The target was FliS, a flagellar secretion chaperone from Zetaproteobacteria. The binder was an antibody Fv that sat against a mostly helical surface of mixed hydrophobic and charged residues. All structures and binding outcomes described here were computed, not measured.

Target sequence: MTGYKAYQGNQVDGATPLGLVLLTYDALYKSLGRARLGVESKDMMLESEQTARALEALIELSTSLNMEEGGEVAVNLARLYIYMNERLVSDMCSGSVVAIDETMALTQTLRDAWKGLDDRQRKPAMRSQASMGGMQTATAAYGY

Starting design: VH: QVQLQQSGTELKKPGASVKISCKATGYTLTLYPTEWIKQRPGHGLEWIGEILILFGAINYNENFKGKATFTANTSSNTVYMQLSSLTSEDSAVYYCARTENGYTIQYWGQGTLVTVSA VL: DIVMTQSQKFMSTSVGDRVSVTCKASQNIGNKFAWYQEKPGQSPKTLIYSTSNRQSGVPDRFTGSASGTDFTLTITNVQSEDLAEYFCQQSYDLPATFGGGTKLEIK

Co-folded model of the target and the binder:
């Protein structure tokens, strides 16, 4: 997390539970981008190191899931993280960026989905009972 | 290519219900909000609500609470809107649409005409 | 609810002209704003998102801009296929709301 904050250049609202999840997605995305550079430059040390950091971020995201309270949201996220992990491991040091690019796209999509949900909670007029239920379920996936 | 294919024209009697389907191809519905929009001649466009399956998040416009209900079948990549207790005011074209980056509609379905008459 | 006002319901222009469609928000909405085009017999199509970004496949002659709560869609070198109704939308607060529309006629 310390290195992640240095990348952003500004203190983000990462102390909140959702903020920590978003910071982890950003760290995952950055590590994947650097691993991609390692593949393209044929730098196996860079690729290996940065892929390992990406896998650690996926493990953190997975192990932080509260499967009991997170319901279907936790299950959906767990499936996606397992898929991303398997893709990265399968293509590691293969000379291909296909798995990295797919995983980067999924990471960005997931980050955008969380961001959109969080933005819906900014104003009382936007918070319906159904929207509150969705936010409560989503934050419950990470024990909040 | 991203496409939203809606079910066909519906003719209904007052008091009945209707269920409109919206099938997505070229992307997975689970990861993106799907919007529903009503268009009546002379009344412009009205936002009915949205569903984001990933988080079980559903937001209805207050004017459509009790009227519209959203459901989904993820294995067929399809979302549904059911309209209940139909009246002539429900006669309209209904669109499903996908937002991107959380807020702006990027893709529209072809529309479903619902006509309510005795 | 945020009210989006398109004060002109009809506009008439000629091929080759420059025309501006306007929309006013009832409060500050940042860049959470879009323009849609609805041609006769077709579903709406996204032209501009986030105030000024053209959707893929939209010609350069369509541009979006804003000053405070006043939003403008500018069409330069108007073509006959630009015959359509143009709608604005805010996505800052729920419920998302649309302008009443502006029908552009080409002489």
């Amino acid at each position: 997390m310390t290195g992640y904050k240095a990348y952003q250049g500004n203190q983000v609202d990462g102390a909140t539970p959702l903020g920590l999840v978003l910071l982890t997605y950003d760290a995952l995305y950055k590590s994947l981008g650097r691993a991609r550079l390692g593949v393209e430059s044929k730098d196996m040390m860079l690729e290996s190191e940065q892929t390992a950091r990406a896998l650690e971020a996926l493990i953190e995201l997975s192990t932080s899931l509260n499967m009991e309270e997170g319901g279907e949201v936790a299950v959906n996220l767990a499936r996606l993280y397992i898929y991303m992990n398997e893709r990265l491991v399968s293509d590691m040091c293969s000379g291909s960026v296909v798995a990295i690019d797919e995983t980067m796209a999924l990471t960005q999509t997931l980050r955008d989905a969380w961001k959109g949900l969080d933005d819906r909670q900014r104003k009382p007029a936007m918070r319906s009972q159904a929207s509150m239920g969705g936010m409560q379920t989503a934050t419950a996936a990470y024990g909040y | 290519q991203v496409q939203l294919q809606q079910s066909g024209t519906e003719l209904k009697k007052p008091g009945a219900s209707v269920k409109i389907s919206c099938k997505a191809t070229g992307y997975t519905l689970t990861l993106y909000p799907t919007e529903w929009i009503k268009q009546r001649p002379g009344h412009g466009l009205e936002w009915i609500g949205e569903i984001l399956i990933l988080f079980g998040a559903i937001n209805y416009n207050e004017n459509f609470k009790g009227k519209a209900t959203f459901t989904a079948n993820t294995s067929s990549n399809t979302v549904y809107m059911q309209l209940s207790s139909l009246t002539s005011e429900d006669s309209a074209v209904y669109y499903c649409a996908r937002t991107e980056n959380g807020y702006t509609i990027q893709y529209w379905g072809q529309g479903t005409l619902v006509t309510v008459s005795a | 609810d945020i009210v989006m006002t398109q004060s002109q319901k009809f506009m008439s222009t000629s091929v080759g002209d420059r025309v501006s469609v306007t929309c006013k928000a009832s409060q500050n909405i940042g860049n959470k704003f879009a323009w849609y085009q609805e041609k006769p017999g077709q579903s709406p199509k996204t032209l501009i998102y986030s105030t000024s970004n053209r959707q893929s496949g939209v010609p350069d002659r369509f541009t979006g801009s804003a000053s405070g709560t006043d939003f403008t869609l500018t069409i330069t070198n108007v073509q006959s296929e630009d015959l359509a109704e143009y709608f604005c939308q805010q996505s800052y607060d729920l419920p998302a709301t649309f302008g009443g529309g502006t029908k552009l006629e080409i002489k």

Binder residues carry H: for the heavy chain or L: for the light chain, and target residues have no prefix. Numbering is sequential along each chain and follows no antibody scheme. The starting design served as the first running best.

## Mutant 1: H:G56V

H:G56, in CDR-H2, only grazed G134. With valine there, predicted binding was stronger. The new side chain packed on E72, and the backbone of nearby H:L54 gained a hydrogen bond to N76. Valine probably supplied contact surface that glycine lacked. This mutant became the running best.

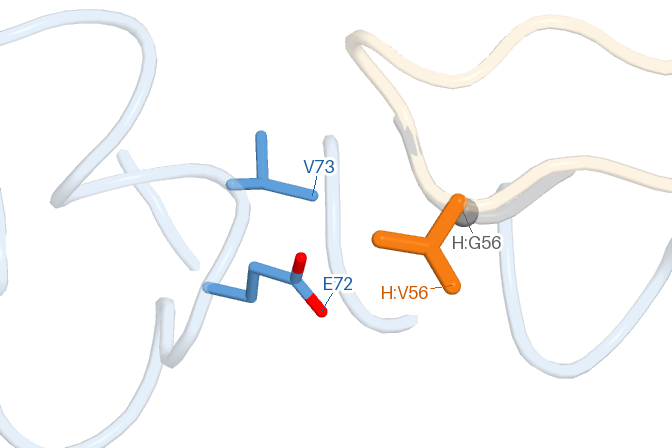
H:G56V near E72 and V73, with the old side chain gray, the new one orange and target residues blue. These views use one predicted model apiece and draw its polar contacts as dashes; the discussion ignores those that don't recur across predictions.

## Mutant 2: L:D93A

L:D93, in CDR-L3, lay in light contact with K123 and A125. Removing its carboxylate left predicted affinity about the same. Alanine still brushed A125, although the pose shifted and the hydrogen bonds from H:Y32 to T109 and H:N59 to S131 disappeared. The charge seemed dispensable, but the running best kept aspartate.

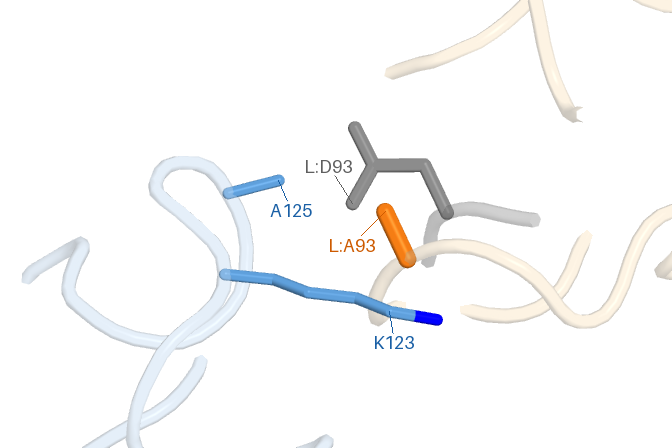
L:D93A with K123 and A125.

## Mutant 3: H:F55L/H:N59I/L:S91N

H:F55 packed among V73, A113, W114, L117 and A138, H:N59 hydrogen-bonded to S131, and L:S91 just reached K123. Predicted affinity fell sharply, and the mutant could not be placed reliably on the target. Leucine may have underfilled the hydrophobic patch, but the three substitutions could not be judged separately. None was kept.

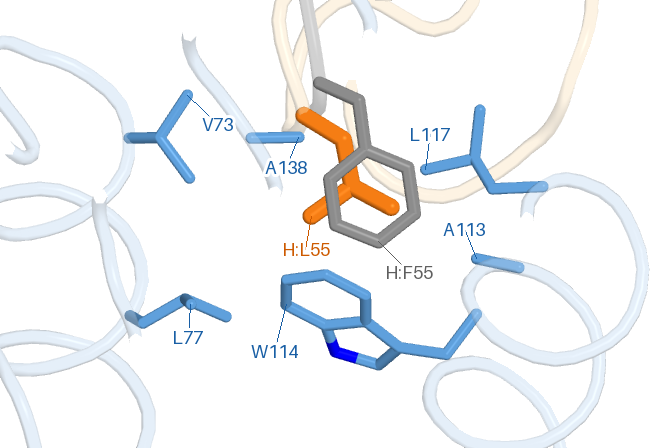
H:F55L among V73, L77, A113, W114, L117 and A138.

## Mutant 4: H:Y103T

In CDR-H3, H:Y103 skimmed G116, D119 and R120. The predicted effect of threonine was negative. It made no lasting target contact, and L:L94 stopped packing on R120. The shorter side chain probably left this edge of the interface less supported, and tyrosine stayed.

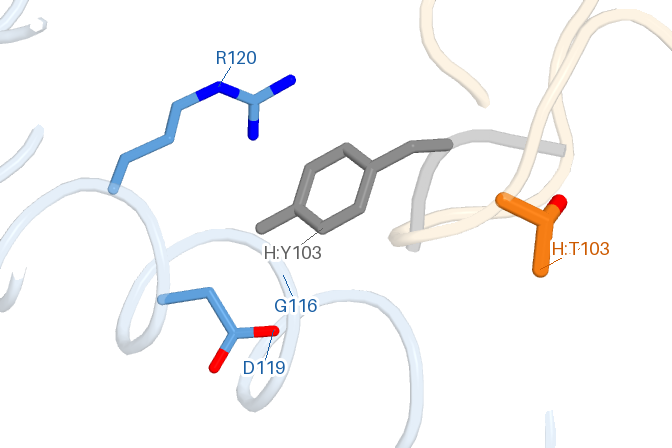
H:Y103T beside G116, D119 and R120.

## Mutant 5: H:P33F

H:P33, in CDR-H1, had no consistent contact with the target. Predicted binding was far stronger with phenylalanine. The ring packed on R120, H:E35 gained a salt bridge to that arginine, and L:D93 engaged P124 and the A125 backbone. These gains apparently outweighed lost contacts at H:L31, H:N59 and L:L94. Aromatic rings pair well with arginine's flat, charged end, a plausible reason for the result. This mutant became the running best.

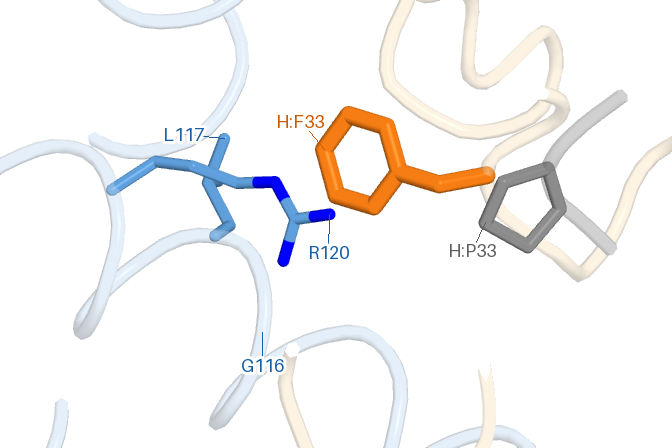
H:P33F with G116, L117 and R120.

## Mutant 6: H:L31E

H:L31 rested against T109. Glutamate in its place was expected to hurt. It packed on L80 and L106, where nonpolar neighbors would offer a carboxylate little compensation for shedding water. Elsewhere, some heavy-chain contacts formed, while H:Y103 lost its packing on R120 and L:D93 released P124 and A125. Leucine was retained.

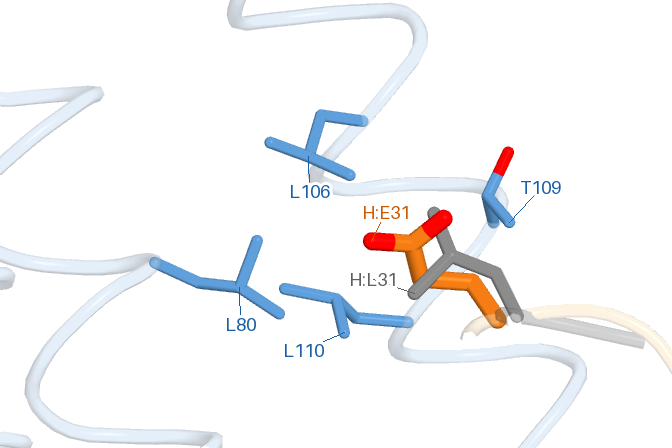
H:L31E near L80, L106, T109 and L110.

## Mutant 7: H:L31V/H:F33N/H:L54R

H:L31 packed on T109, H:F33 packed on R120, and the H:L54 backbone hydrogen-bonded to N76. The combined predicted effect was strongly negative, and no dependable pose emerged. Losing the ring against R120 or bringing a charge toward the target's leucines could each have contributed. The mutant was discarded.

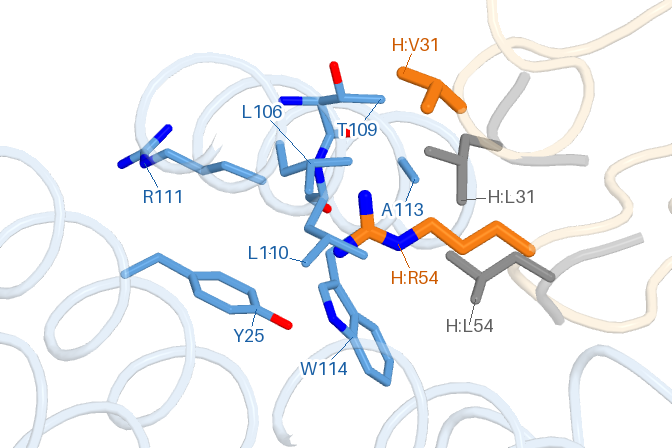
H:L54R and H:L31V overlaid on the earlier pose, near Y25, L106, T109, L110, A113 and W114.

## Mutant 8: H:E50Q

H:E50, in CDR-H2, both packed on R120 and formed a salt bridge with it. Predicted affinity fell steeply with glutamine, and the binder's placement became uncertain. Because glutamine is nearly the same size but neutral, the result pointed to the charge pairing as an anchor. Glutamate stayed.

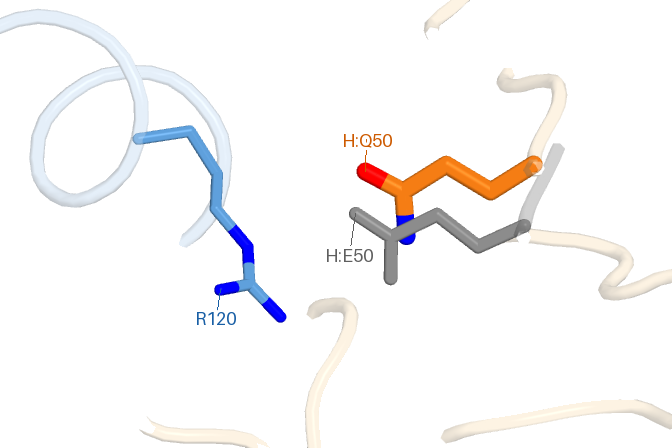
H:E50Q beside R120.

## Mutant 9: H:F33I/H:L54F/L:S91G

H:F33 lay against R120, while H:L54 and L:S91 made backbone hydrogen bonds to N76 and K123, respectively. Predicted binding was much weaker, and the mutant was dropped. H:F54 packed on N76, L77, L80 and L110, but H:I33 only grazed R120 and L:G91 lost steady contact. Reduced aromatic cover on R120 was a possible cause, though not an isolated one.

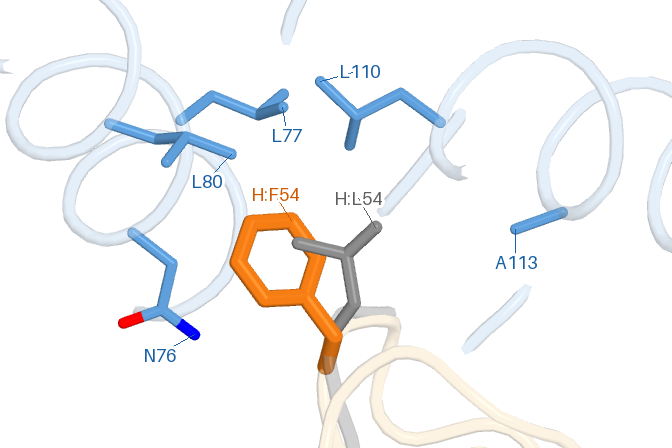
H:L54F among N76, L77, L80, L110 and A113.

## Mutant 10: L:K32Y

L:K32, in CDR-L1, made marginal contact with D119. Tyrosine had little predicted effect. It found no stable partner on the target, although H:Y103 gained packing on D119. The lysine's charge probably contributed little, and the running best was unchanged.

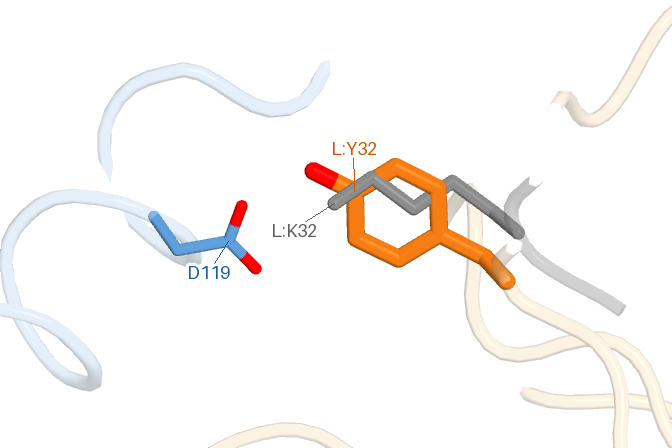
L:K32Y near D119.

## Mutant 11: H:E50Q/H:F55Y/H:V56W

H:E50 paired with R120, and H:F55 occupied the hydrophobic patch. H:V56 packed on E72 and V73 and shared a backbone hydrogen bond with G134. Together the substitutions were expected to hurt greatly, and they were not kept. No reliable pose was found. H:E50Q alone had already done this much, so little could be learned about the two aromatic substitutions.

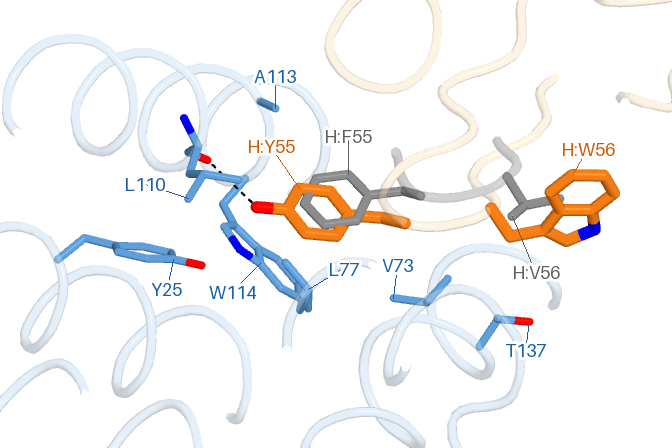
H:F55Y and H:V56W with Y25, V73, L77, L110, A113, W114 and T137.

## Mutant 12: L:S91Y

L:S91 hydrogen-bonded to K123 through its backbone. Predicted affinity held roughly steady with tyrosine. The same bond persisted, which suggested that a larger side chain neither disturbed it nor added anything useful. Serine remained.

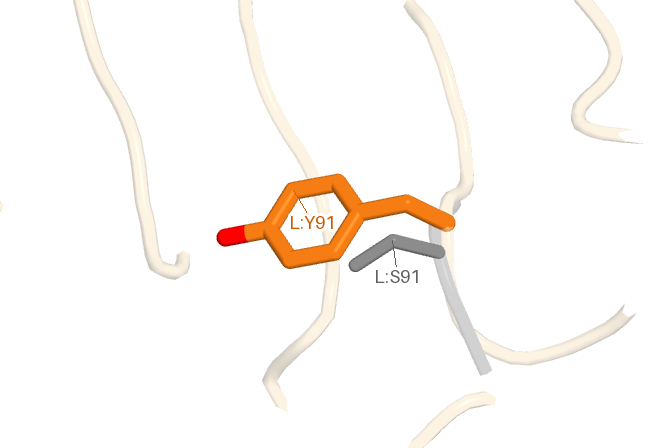
L:S91Y, with no target residue close enough to draw.

## Mutant 13: H:E35S/H:I53Y/H:F55R

H:E35 formed a salt bridge with R120, H:I53 brushed N76, and H:F55 sat against W114 and its hydrophobic neighbors. Predicted binding was far weaker, with no trustworthy pose. The mutant both removed an acidic partner of R120 and put a charge at a nonpolar patch, and either might have been costly. It was set aside.

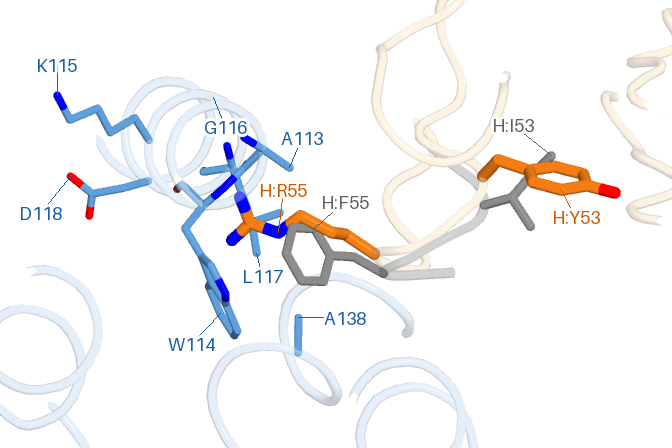
H:F55R and H:I53Y overlaid on the earlier pose, near A113 through D118 and A138.

## Mutant 14: H:T30F/H:Y103T/L:A96W

Neither H:T30 nor L:A96 touched the target consistently, while H:Y103 packed on R120. Predicted affinity rose, and all three substitutions entered the running best. H:F30 packed on N76 and L80, L:W96 packed on R120, and H:T103 only skimmed D119 and R120. H:G102 and L:L94 also gained contacts with R120, while CDR-L3 lost backbone hydrogen bonds to K123. Since H:Y103T alone had been predicted to hurt an earlier design, the new rings probably supplied the benefit, but neither was tested alone.

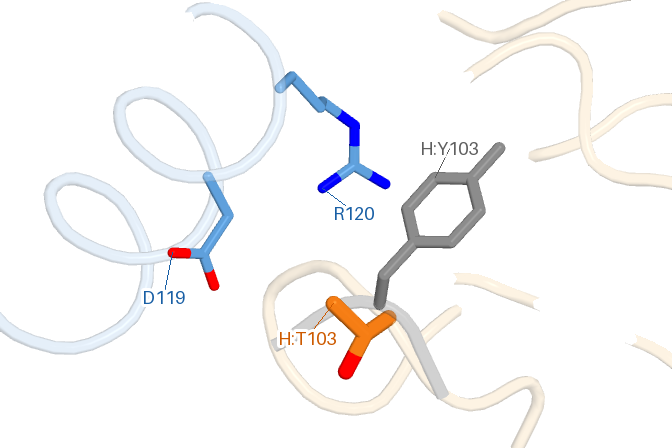
H:Y103T with D119 and R120.

## Mutant 15: L:N53T

L:N53, in CDR-L2, made no sustained target contact. With threonine, predicted binding was essentially unchanged. The new residue was equally unengaged, as would be expected outside the interface, and was not adopted.

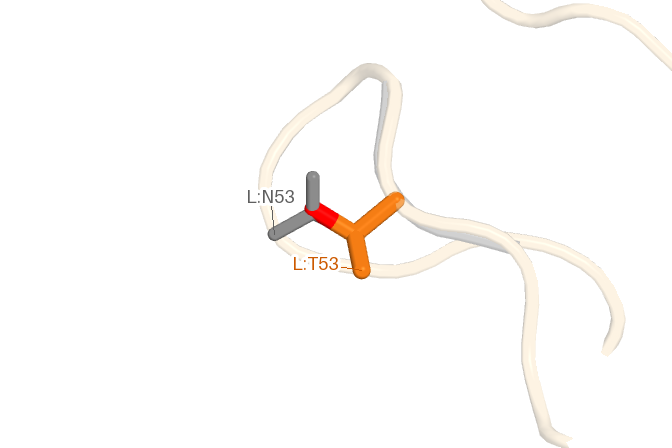
L:N53T, with no target residue near enough to show.

## Mutant 16: H:V56Q

H:V56 packed on E72 and V73. The predicted effect of glutamine was roughly neutral. It packed on the same pair, suggesting that this position rewarded a side chain able to reach them, whether polar or nonpolar. Valine was retained.

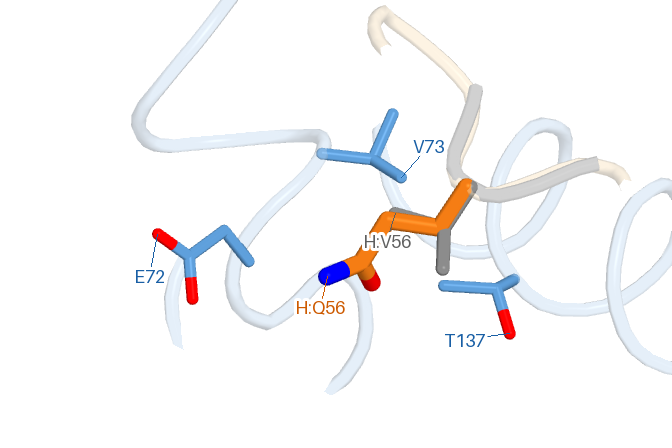
H:V56Q near E72, V73 and T137.

## The final design

The best design overall was mutant 14, which carried H:T30F/H:P33F/H:G56V/H:Y103T/L:A96W. Its predicted binding was far stronger than that of the starting design, and its interface was modelled with confidence.

Final design: VH: QVQLQQSGTELKKPGASVKISCKATGYTLFLYFTEWIKQRPGHGLEWIGEILILFVAINYNENFKGKATFTANTSSNTVYMQLSSLTSEDSAVYYCARTENGTTIQYWGQGTLVTVSA VL: DIVMTQSQKFMSTSVGDRVSVTCKASQNIGNKFAWYQEKPGQSPKTLIYSTSNRQSGVPDRFTGSASGTDFTLTITNVQSEDLAEYFCQQSYDLPWTFGGGTKLEIK

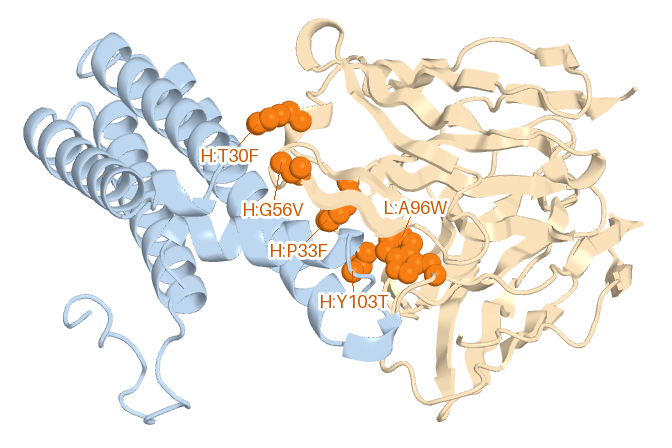
The whole final complex, with the target pale blue, the binder pale orange and side chains that differ from the start as orange spheres.

## What the predictions favored

The predictions favored enclosing R120 with acidic and aromatic side chains. H:E50 and H:E35 supplied salt bridges, H:F33, L:W96 and L:L94 supplied packing, and H:G102 added a backbone hydrogen bond. Single substitutions gave the clearest support for the charge at H:E50 and the ring at H:F33.

The second focus was the hydrophobic patch of V73, A113, W114, L117 and A138, covered by H:F55. Every mutant replacing that phenylalanine had much weaker predicted binding, though each carried other substitutions. Around it, the favored design placed valine at H:V56 against E72 and V73, where glutamine served about as well, a ring at H:F30 against N76 and L80, and leucine at H:L31 against T109. The tested changes at L:K32, L:N53, L:S91 and L:D93 mattered little when made singly.

The predictions argued against neutralizing H:E50, putting an acid at H:L31 beside the target's leucines, or shortening H:Y103 without adding packing elsewhere.